Q: What chemical problem does this site pose for a binder?

A: The target, a DUF4912 domain-containing protein from Cyanophyceae, offers a surface made largely of strands. Backbone groups there need hydrogen-bond partners, while aromatic, aliphatic and polar side chains lie close together, so a binder must match several kinds of chemistry at once. The structures and binding effects discussed here are predicted by a model, and none is an experimental result.

Q: The target sequence is: MADVDQELPPLPNGYGQSQIFLLPRDPNWAYAYWDIPNEHKEHLRHQGGKHLLLRVYDVTAIDLDTQPPLSVQEYECDEMAREWHISIPMSDRDYIAELGYLTVDGRWLILVRSNHIHIPPVYPTDWENYQFINIPWDEDLRGKTFFRL

The starting design, a 93-residue minibinder, is: MIRITQTETDDGLQLQVSVDDDDVKPYRVLADLYDDDIILSITLRTDDGELYFFFIRIPMSDDPDDYENIGPASEEAERFLEEFPVEVIRRRQ

Folding the sequences together gives this model.
Amino acid sequence: MADVDQELPPLPNGYGQSQIFLLPRDPNWAYAYWDIPNEHKEHLRHQGGKHLLLRVYDVTAIDLDTQPPLSVQEYECDEMAREWHISIPMSDRDYIAELGYLTVDGRWLILVRSNHIHIPPVYPTDWENYQFINIPWDEDLRGKTFFRL
Amino acid sequence: MIRITQTETDDGLQLQVSVDDDDVKPYRVLADLYDDDIILSITLRTDDGELYFFFIRIPMSDDPDDYENIGPASEEAERFLEEFPVEVIRRRQ
């Protein structure tokens, strides 16, 4: 290689960017899946990122941009991983995930942050042949999770 | 067949998930509303207690070019879905 650029170009605005999607599954489990361009991963690895990690934050009633999370779970993922099954320690709370690299000196290099979800409280499953969900019309339903009542 | 019926009403959006199979039932369904999409998390339970989960994106738009897309699924669910297609039915009250 005759020429190596130490600083990669920024990712395109709006499209082809790194994405992670966080989904509630049940009161004890969430699911994350992601699509990260290899160029973005290489950029952070060149900055000293060593291990791909998934962090899951309890963000109930806080703003993660200005306040610490109530709890943090951290999982070391295989570099080729594109998904993770997340064990939820406390139901009826709000969560956000981040995918990124931890450097040897402890810096957290963020690839991407997920949407906000609500993990439902524990409730009985029924024995019927169907499940029914009602979503009321509301101004802002983003980050809310609806389930059987 | 896995049937998802979406019904628009004056008071809100109603979603019903059912399975046309004697040995498999819906065990848990969660819905998140994201932009112009509904993301359903569907867990099915077999008679012998296995859980199959998958996610499906259902657009809220009535554009005929926007259609459902089955997203991530457990390995067991992927095999099941090869034999039991998902049908989304849209209704308006």
């Amino acid at each position: 290689m005759a020429d190596v650029d130490q600083e990669l170009p920024p990712l395109p605005n709006g499209y082809g960017q790194s994405q992670i999607f966080l989904l509630p599954r049940d009161p004890n489990w969430a699911y994350a899946y992601w699509d990260i361009p290899n160029e973005h991963k290489e950029h952070l690895r060149h900055q000293g990122g060593k291990h791909l990690l998934l962090r899951v934050y309890d963000v109930t009633a806080i703003d993660l941009d200005t306040q610490p999370p109530l709890s943090v779970q951290e999982y070391e993922c295989d570099e080729m991983a594109r998904e993770w099954h997340i064990s939820i320690p406390m139901s009826d709370r709000d969560y956000i995930a981040e995918l990124g690299y931890l450097t040897v000196d402890g810096r957290w290099l963020i690839l991407v942050r997920s949407n906000h979800i609500h993990i439902p409280p524990v409730y009985p499953t029924d024995w019927e042949n169907y499940q029914f969900i009602n979503i009321p019309w509301d101004e802002d339903l983003r980050g809310k999770t609806f389930f059987r009542l | 067949m896995i049937r998802i019926t979406q019904t628009e009403t004056d008071d809100g959006l109603q979603l019903q998930v059912s399975v046309d199979d004697d040995d498999v039932k819906p065990y848990r369904v969660l819905a998140d509303l994201y932009d112009d999409d509904i993301i359903l998390s569907i867990t099915l339970r077999t008679d012998d207690g296995e859980l199959y989960f998958f996610f499906i994106r259902i657009p809220m738009s009535d554009d005929p070019d926007d259609y459902e897309n089955i997203g991530p699924a457990s390995e067991e669910a992927e095999r099941f879905l090869e034999e039991f297609p998902v049908e989304v039915i849209r209704r308006r009250q």

Taking that binder as the parent, what does D10E+D11E+L33E+F53L do?

A: Predicted affinity falls sharply, and the variant has no reliable placement. In the parent, Asp10 and Asp11 hydrogen-bond to the target's Trp137, Leu33 rests on the target's Leu141, and Phe53 on its Arg25 and Tyr31. A carboxylate beside leucine and a lost aromatic ring are both plausible costs, but they cannot be separated here.

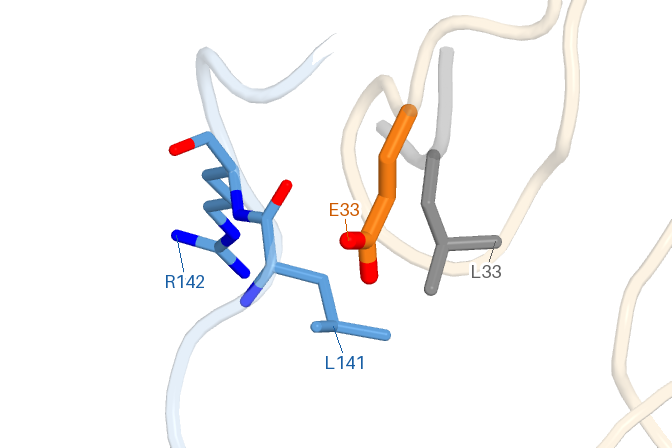
L33E near the target's Leu141 and Arg142, with the variant laid onto the earlier design's pose; the old side chain is gray, the new one orange and target residues blue. The close-ups each come from a single predicted structure, whose polar contacts are dashed; the text follows the consensus of the predictions, so the two can differ.

Q: How does L13I+F55H compare?

A: The calculation is essentially indifferent, so the parent stays. The binder's Ile13 keeps leucine's backbone pairing with the target's Ile135 and its packing on Trp137. His55 lies against the target's Leu23 and Tyr31 as phenylalanine does, suggesting that another flat ring can serve there.

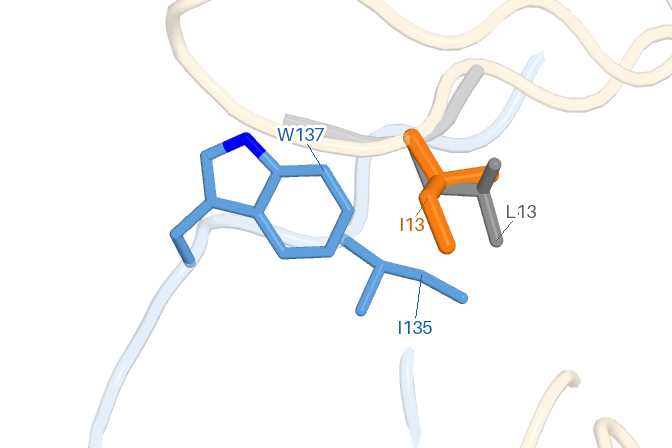
L13I with the target's Ile135 and Trp137.

Q: What about Y27K+R28F+S41R?

A: It is far inferior by the score, and its binding mode is uncertain. The parent's Tyr27 touches the target's Thr125, Arg28 hydrogen-bonds to the target's Tyr123, and Ser41 to the backbone of its Pro24. Phenylalanine cannot make a side-chain hydrogen bond, and arginine may be too long for serine's place.

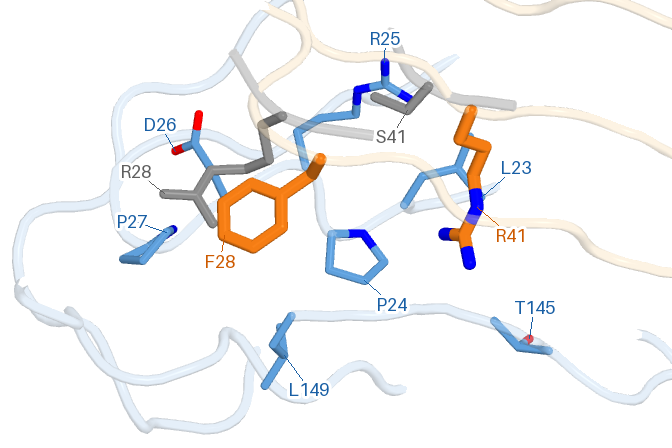
R28F and S41R beside the target's Leu23, Pro24, Arg25, Asp26 and Pro27.

Q: And L33K+F55R?

A: The calculation strongly disfavors it and settles on no dependable complex. Both substitutions put positive charge where the parent has nonpolar contacts, Leu33 with the target's Leu141 and Phe55 with its Leu23 and Tyr31. The cost of stripping water from those charges is a likely explanation.

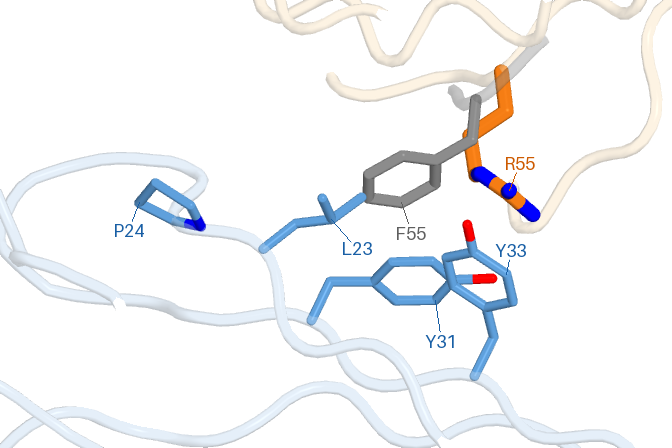
F55R with the target's Leu23, Pro24, Tyr31 and Tyr33.

Q: What happens with Y27H+L30R+S41E+P72I?

A: This is computed to be very unfavorable, with no trustworthy docking. The parent's Leu30 nestles among the target's Pro24, Arg25, Pro120, Thr145 and Phe147, a mostly uncharged patch that probably suits arginine poorly. The binder also gives up Ser41's small hydroxyl and changes its contacts with the target's Thr125 and Tyr31, so the blame may be shared.

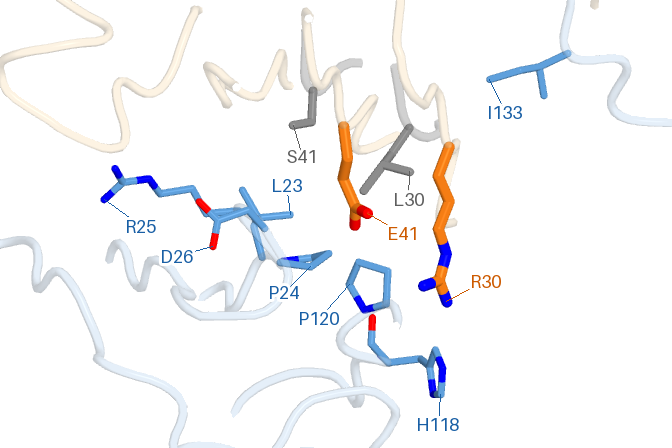
L30R and S41E near the target's Pro24, Arg25, Asp26 and Pro120.

Q: How does D10M+L33Y+Y34I+S41L fare?

A: Predicted affinity falls steeply, and the model cannot place the binder with confidence. The parent's Tyr34 ring, which lies on the target's Phe21 and Asn115, is removed, while positions 33 and 41 gain bulk. Crowding is possible, and leucine cannot reproduce Ser41's hydrogen bond to the target backbone.

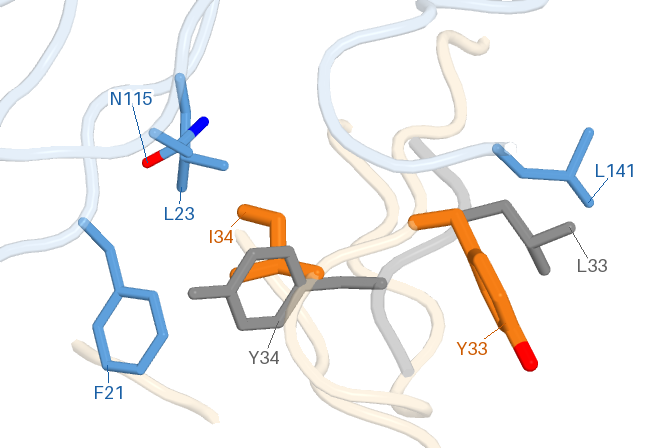
Y34I and L33Y with the target's Phe21, Leu23, Asn115 and Leu141.

Q: What does T5I+G12S+R28S+D47K do?

A: It is superior by the score and becomes the parent. Where the binder's Gly12 only grazes the target, Ser12 hydrogen-bonds to Asn134 and, through backbone, to Trp137. Ser28 keeps arginine's hydrogen bond to the target's Tyr123 and adds one to the Arg25 backbone. The binder's Lys47 just brushes the target's Trp127, and Ile5 has no lasting contact.

Nearby, the binder's Pro26, Tyr27 and Val29 gain backbone hydrogen bonds to the target's Gln131, although Asp10 loses its bond to Trp137 and Tyr27 leaves Thr125. A shorter residue 28 may let the strand settle, but no substitution is isolated.

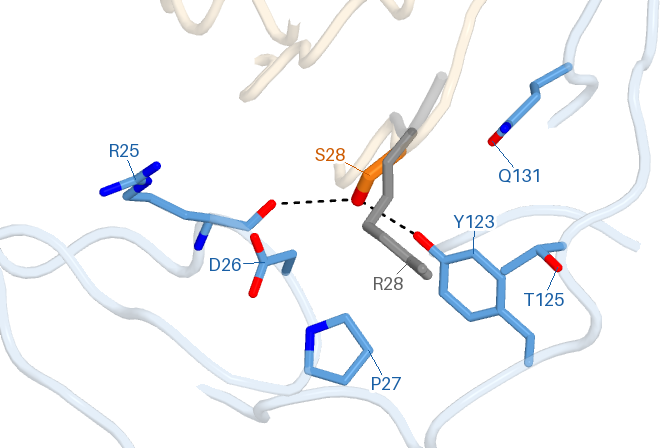
R28S among the target's Arg25, Asp26, Pro27, Tyr123 and Gln131.

Q: And V29L+Y67P?

A: It is heavily disfavored by the calculation, leaving no credible pose. The parent's Val29 fits against the target's Gln131 and Ile133, and leucine is longer and less inclined to form strands. The binder's Tyr67 has no stable target contact, though proline there could disturb the fold.

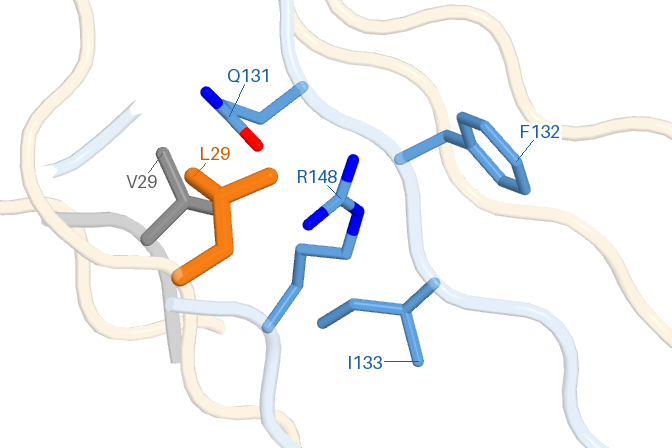
V29L with the target's Gln131, Phe132, Ile133 and Arg148.

Q: How does V17L+L33K+I70V compare?

A: Predicted affinity falls a long way, and the complex is poorly defined. Lysine again replaces the binder's Leu33 beside the target's Leu141, adding to the suspicion that charge is unwelcome. However, the binder's Val17 pairs with the target's Gln131 backbone and could also matter. Ile70 makes no consistent contact.

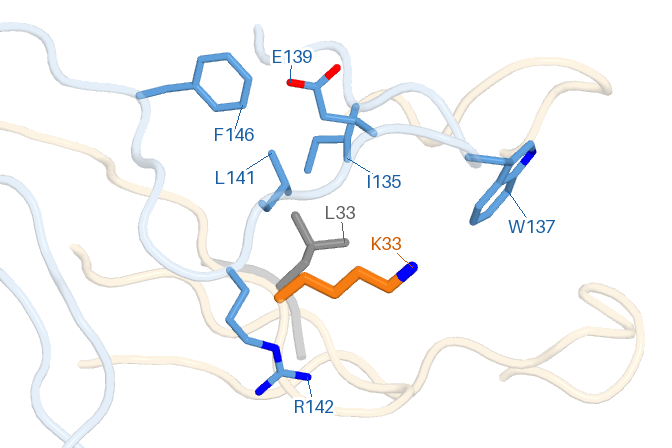
L33K near the target's Ile135, Trp137, Leu141 and Phe146.

Q: What about L13Y+Q16L+K25Y+R45W?

A: The variant is much inferior by the score, with no convincing placement. The parent's Leu13 packs on the target's Trp137, Gln16 on Tyr130, and Lys25 and Arg45 on Trp127, with Lys25 also hydrogen-bonding to Asn129. The new aromatic rings may be too bulky for these places, but no single cause stands out.

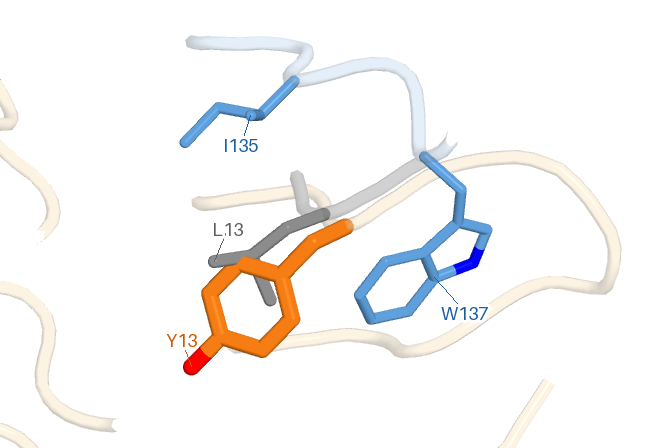
L13Y with the target's Ile135 and Trp137.

Q: And Q16L+K25R+F55Y?

A: Predicted affinity rises, making this the new parent. The binder's Leu16 spans the target's Tyr130 and Phe132, where glutamine in the previous parent reaches only Tyr130, a sensible match of hydrocarbon to aromatic rings. Its presence here shows that Q16L need not be harmful.

The binder's Arg25 trades lysine's hydrogen bond with the target's Asn129 for one to the Trp127 backbone, and also touches Glu128. Tyr55 retains the target's Leu23, Tyr31 and Tyr33 and adds Pro9. The binder's Val19 now pairs with the target's Asn129, lengthening the strand pairing. Credit belongs to the combination.

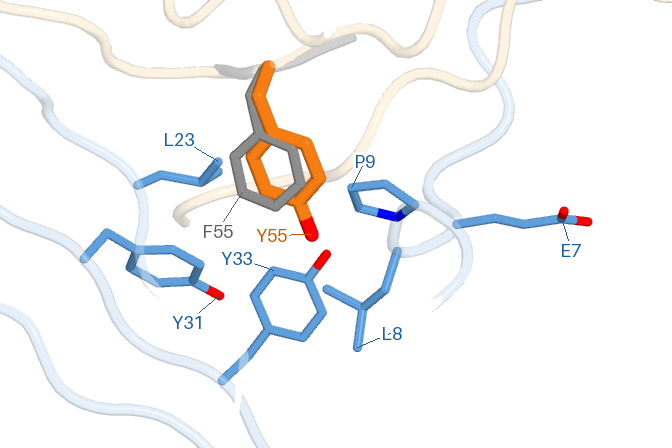
F55Y with the target's Pro9, Leu23, Tyr31 and Tyr33.

Q: What does L15I+D32V do?

A: It is computed to be favorable, and both substitutions carry forward. The binder's Ile15 preserves backbone pairing with the target's Ile133. Val32 still packs on the target's Pro24 and Thr145, though it loses aspartate's hydrogen bond to Thr145. Beta-branched residues suit strands, and removing a partly buried charge may help. Neighboring bonds shift too: the binder's Val29 gains one to the target's Tyr123, and Ser41 replaces Ser28 in bonding to the Arg25 backbone.

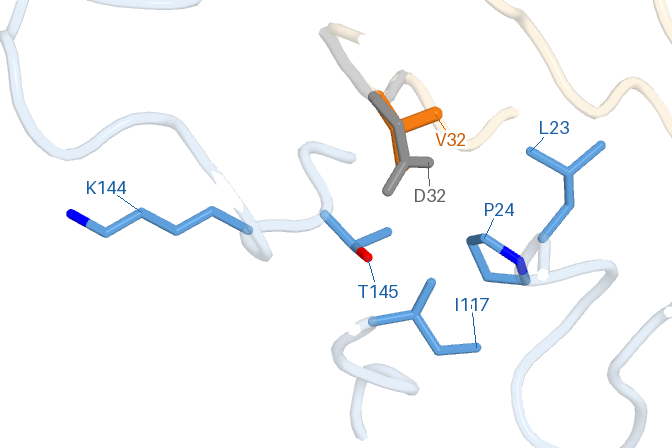
D32V beside the target's Leu23, Pro24, Lys144 and Thr145.

Q: How does V29L+L30F+I38V fare?

A: The calculation disfavors it by a wide margin. The binder's Leu29 still touches the target's Gln131 and Ile133 but loses valine's backbone hydrogen bonds to Tyr123 and Gln131. Phe30 keeps only the target's Pro24 from leucine's broad patch, and Val38, like isoleucine, has no steady partner. The strand appears displaced, and V29L is suspect because both variants carrying it score poorly.

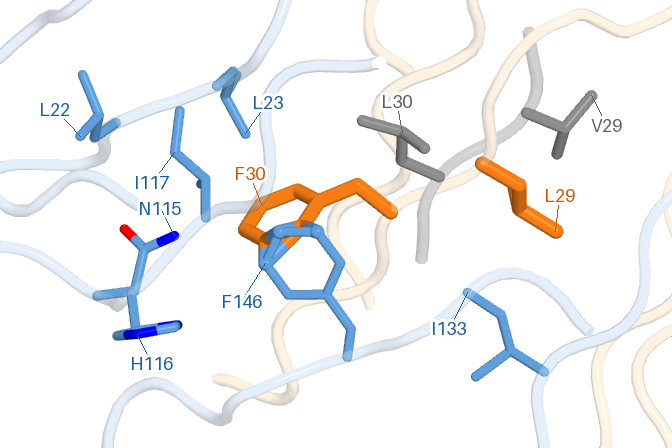
L30F and V29L near the target's Leu23, Ile117, Ile133 and Phe146.

Q: And Q14L+V17Y+R25M+F53W?

A: Predicted affinity falls substantially. The binder's Met25 loses arginine's hold on the target's Trp127, Glu128 and Asn129, and neighboring Pro26 loses its bond to Gln131. Binder residue 14 moves from the target's Phe132 to Asn134, while Tyr17 stays paired with Gln131. Trp53 adds the target's Leu23 and Tyr31 to Arg25 and His85, but that apparently does not offset the losses.

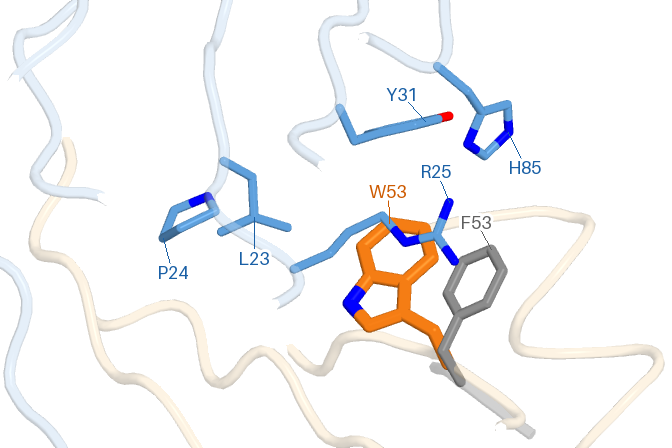
F53W with the target's Leu23, Arg25, Tyr31 and His85.

Q: What about S28G+L30F+L51P?

A: It is level with the parent by the score and is not kept. The binder's Phe30 retains leucine's contacts and adds the target's Phe147, so the ring can fit when Val29 is present. Gly28 and Pro51 only skim the target. The binder's Val29 and Ser41 lose hydrogen bonds to the target's Tyr123 and Arg25, perhaps cancelling any gain.

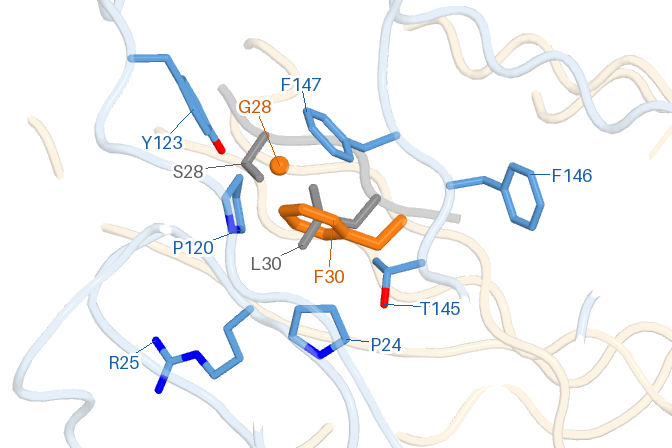
L30F and S28G near the target's Pro24, Arg25, Pro120, Tyr123 and Phe147.

Q: And L30F+L33V+Y34F?

A: Predicted affinity is about unchanged, so the parent stays. The binder's Phe30 again reaches the target's Phe147, and the same Val29 and Ser41 bonds disappear. Val33 keeps the target's Ile135 and Leu141 and adds Phe146, while Phe34 keeps Phe21 and adds Asn115. The tyrosine hydroxyl seems dispensable.

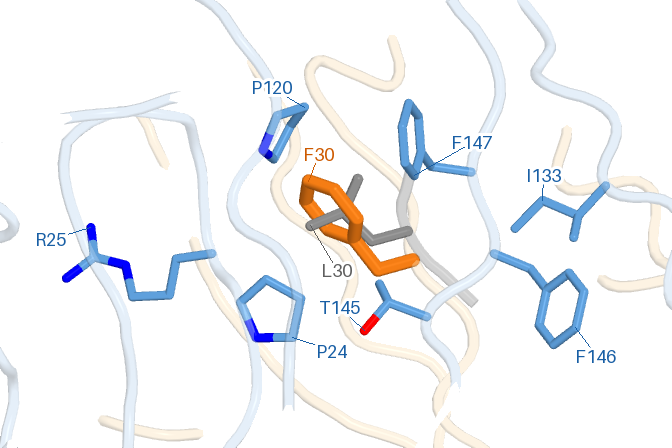
L30F among the target's Pro24, Arg25, Pro120, Thr145 and Phe147.

Q: Which design is best overall?

A: The one carrying T5I+G12S+L15I+Q16L+K25R+R28S+D32V+D47K+F55Y, which is far superior to the start by the score and has a confidently predicted interface. Its sequence is: MIRIIQTETDDSLQILVSVDDDDVRPYSVLAVLYDDDIILSITLRTKDGELYFFYIRIPMSDDPDDYENIGPASEEAERFLEEFPVEVIRRRQ

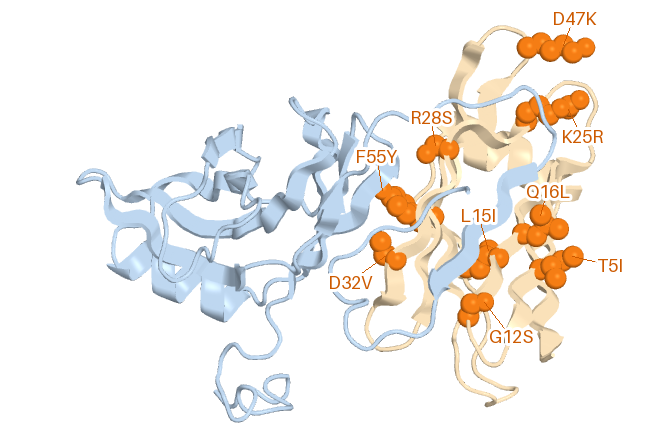
The whole final complex, with the target pale blue, the binder pale orange and side chains that differ from the start as orange spheres.

Q: What does this target want from a binder?

A: The predictions favor backbone pairing as the foundation: binder residues 11 to 19 run along the target from Trp137 to Asn129, and Ala31 pairs with the target's Phe146. On the binder, they favor aliphatic side chains at 13, 15 and 16, valine at 17, 29 and 32, leucine or phenylalanine at 30, and leucine or valine at 33. Rings suit binder positions 34, 53 and 55, facing the target's Phe21, Arg25 and Tyr31 respectively. Serine at 12 and 41, a small residue at 28 and arginine or lysine at 25 complete the binder's side.

The calculation disfavors variants with charge at binder positions 30, 33 or 55, larger residues at 17, 29 or 41, or tyrosine at 13 or 33. Because every variant combines substitutions, these preferences remain inferences.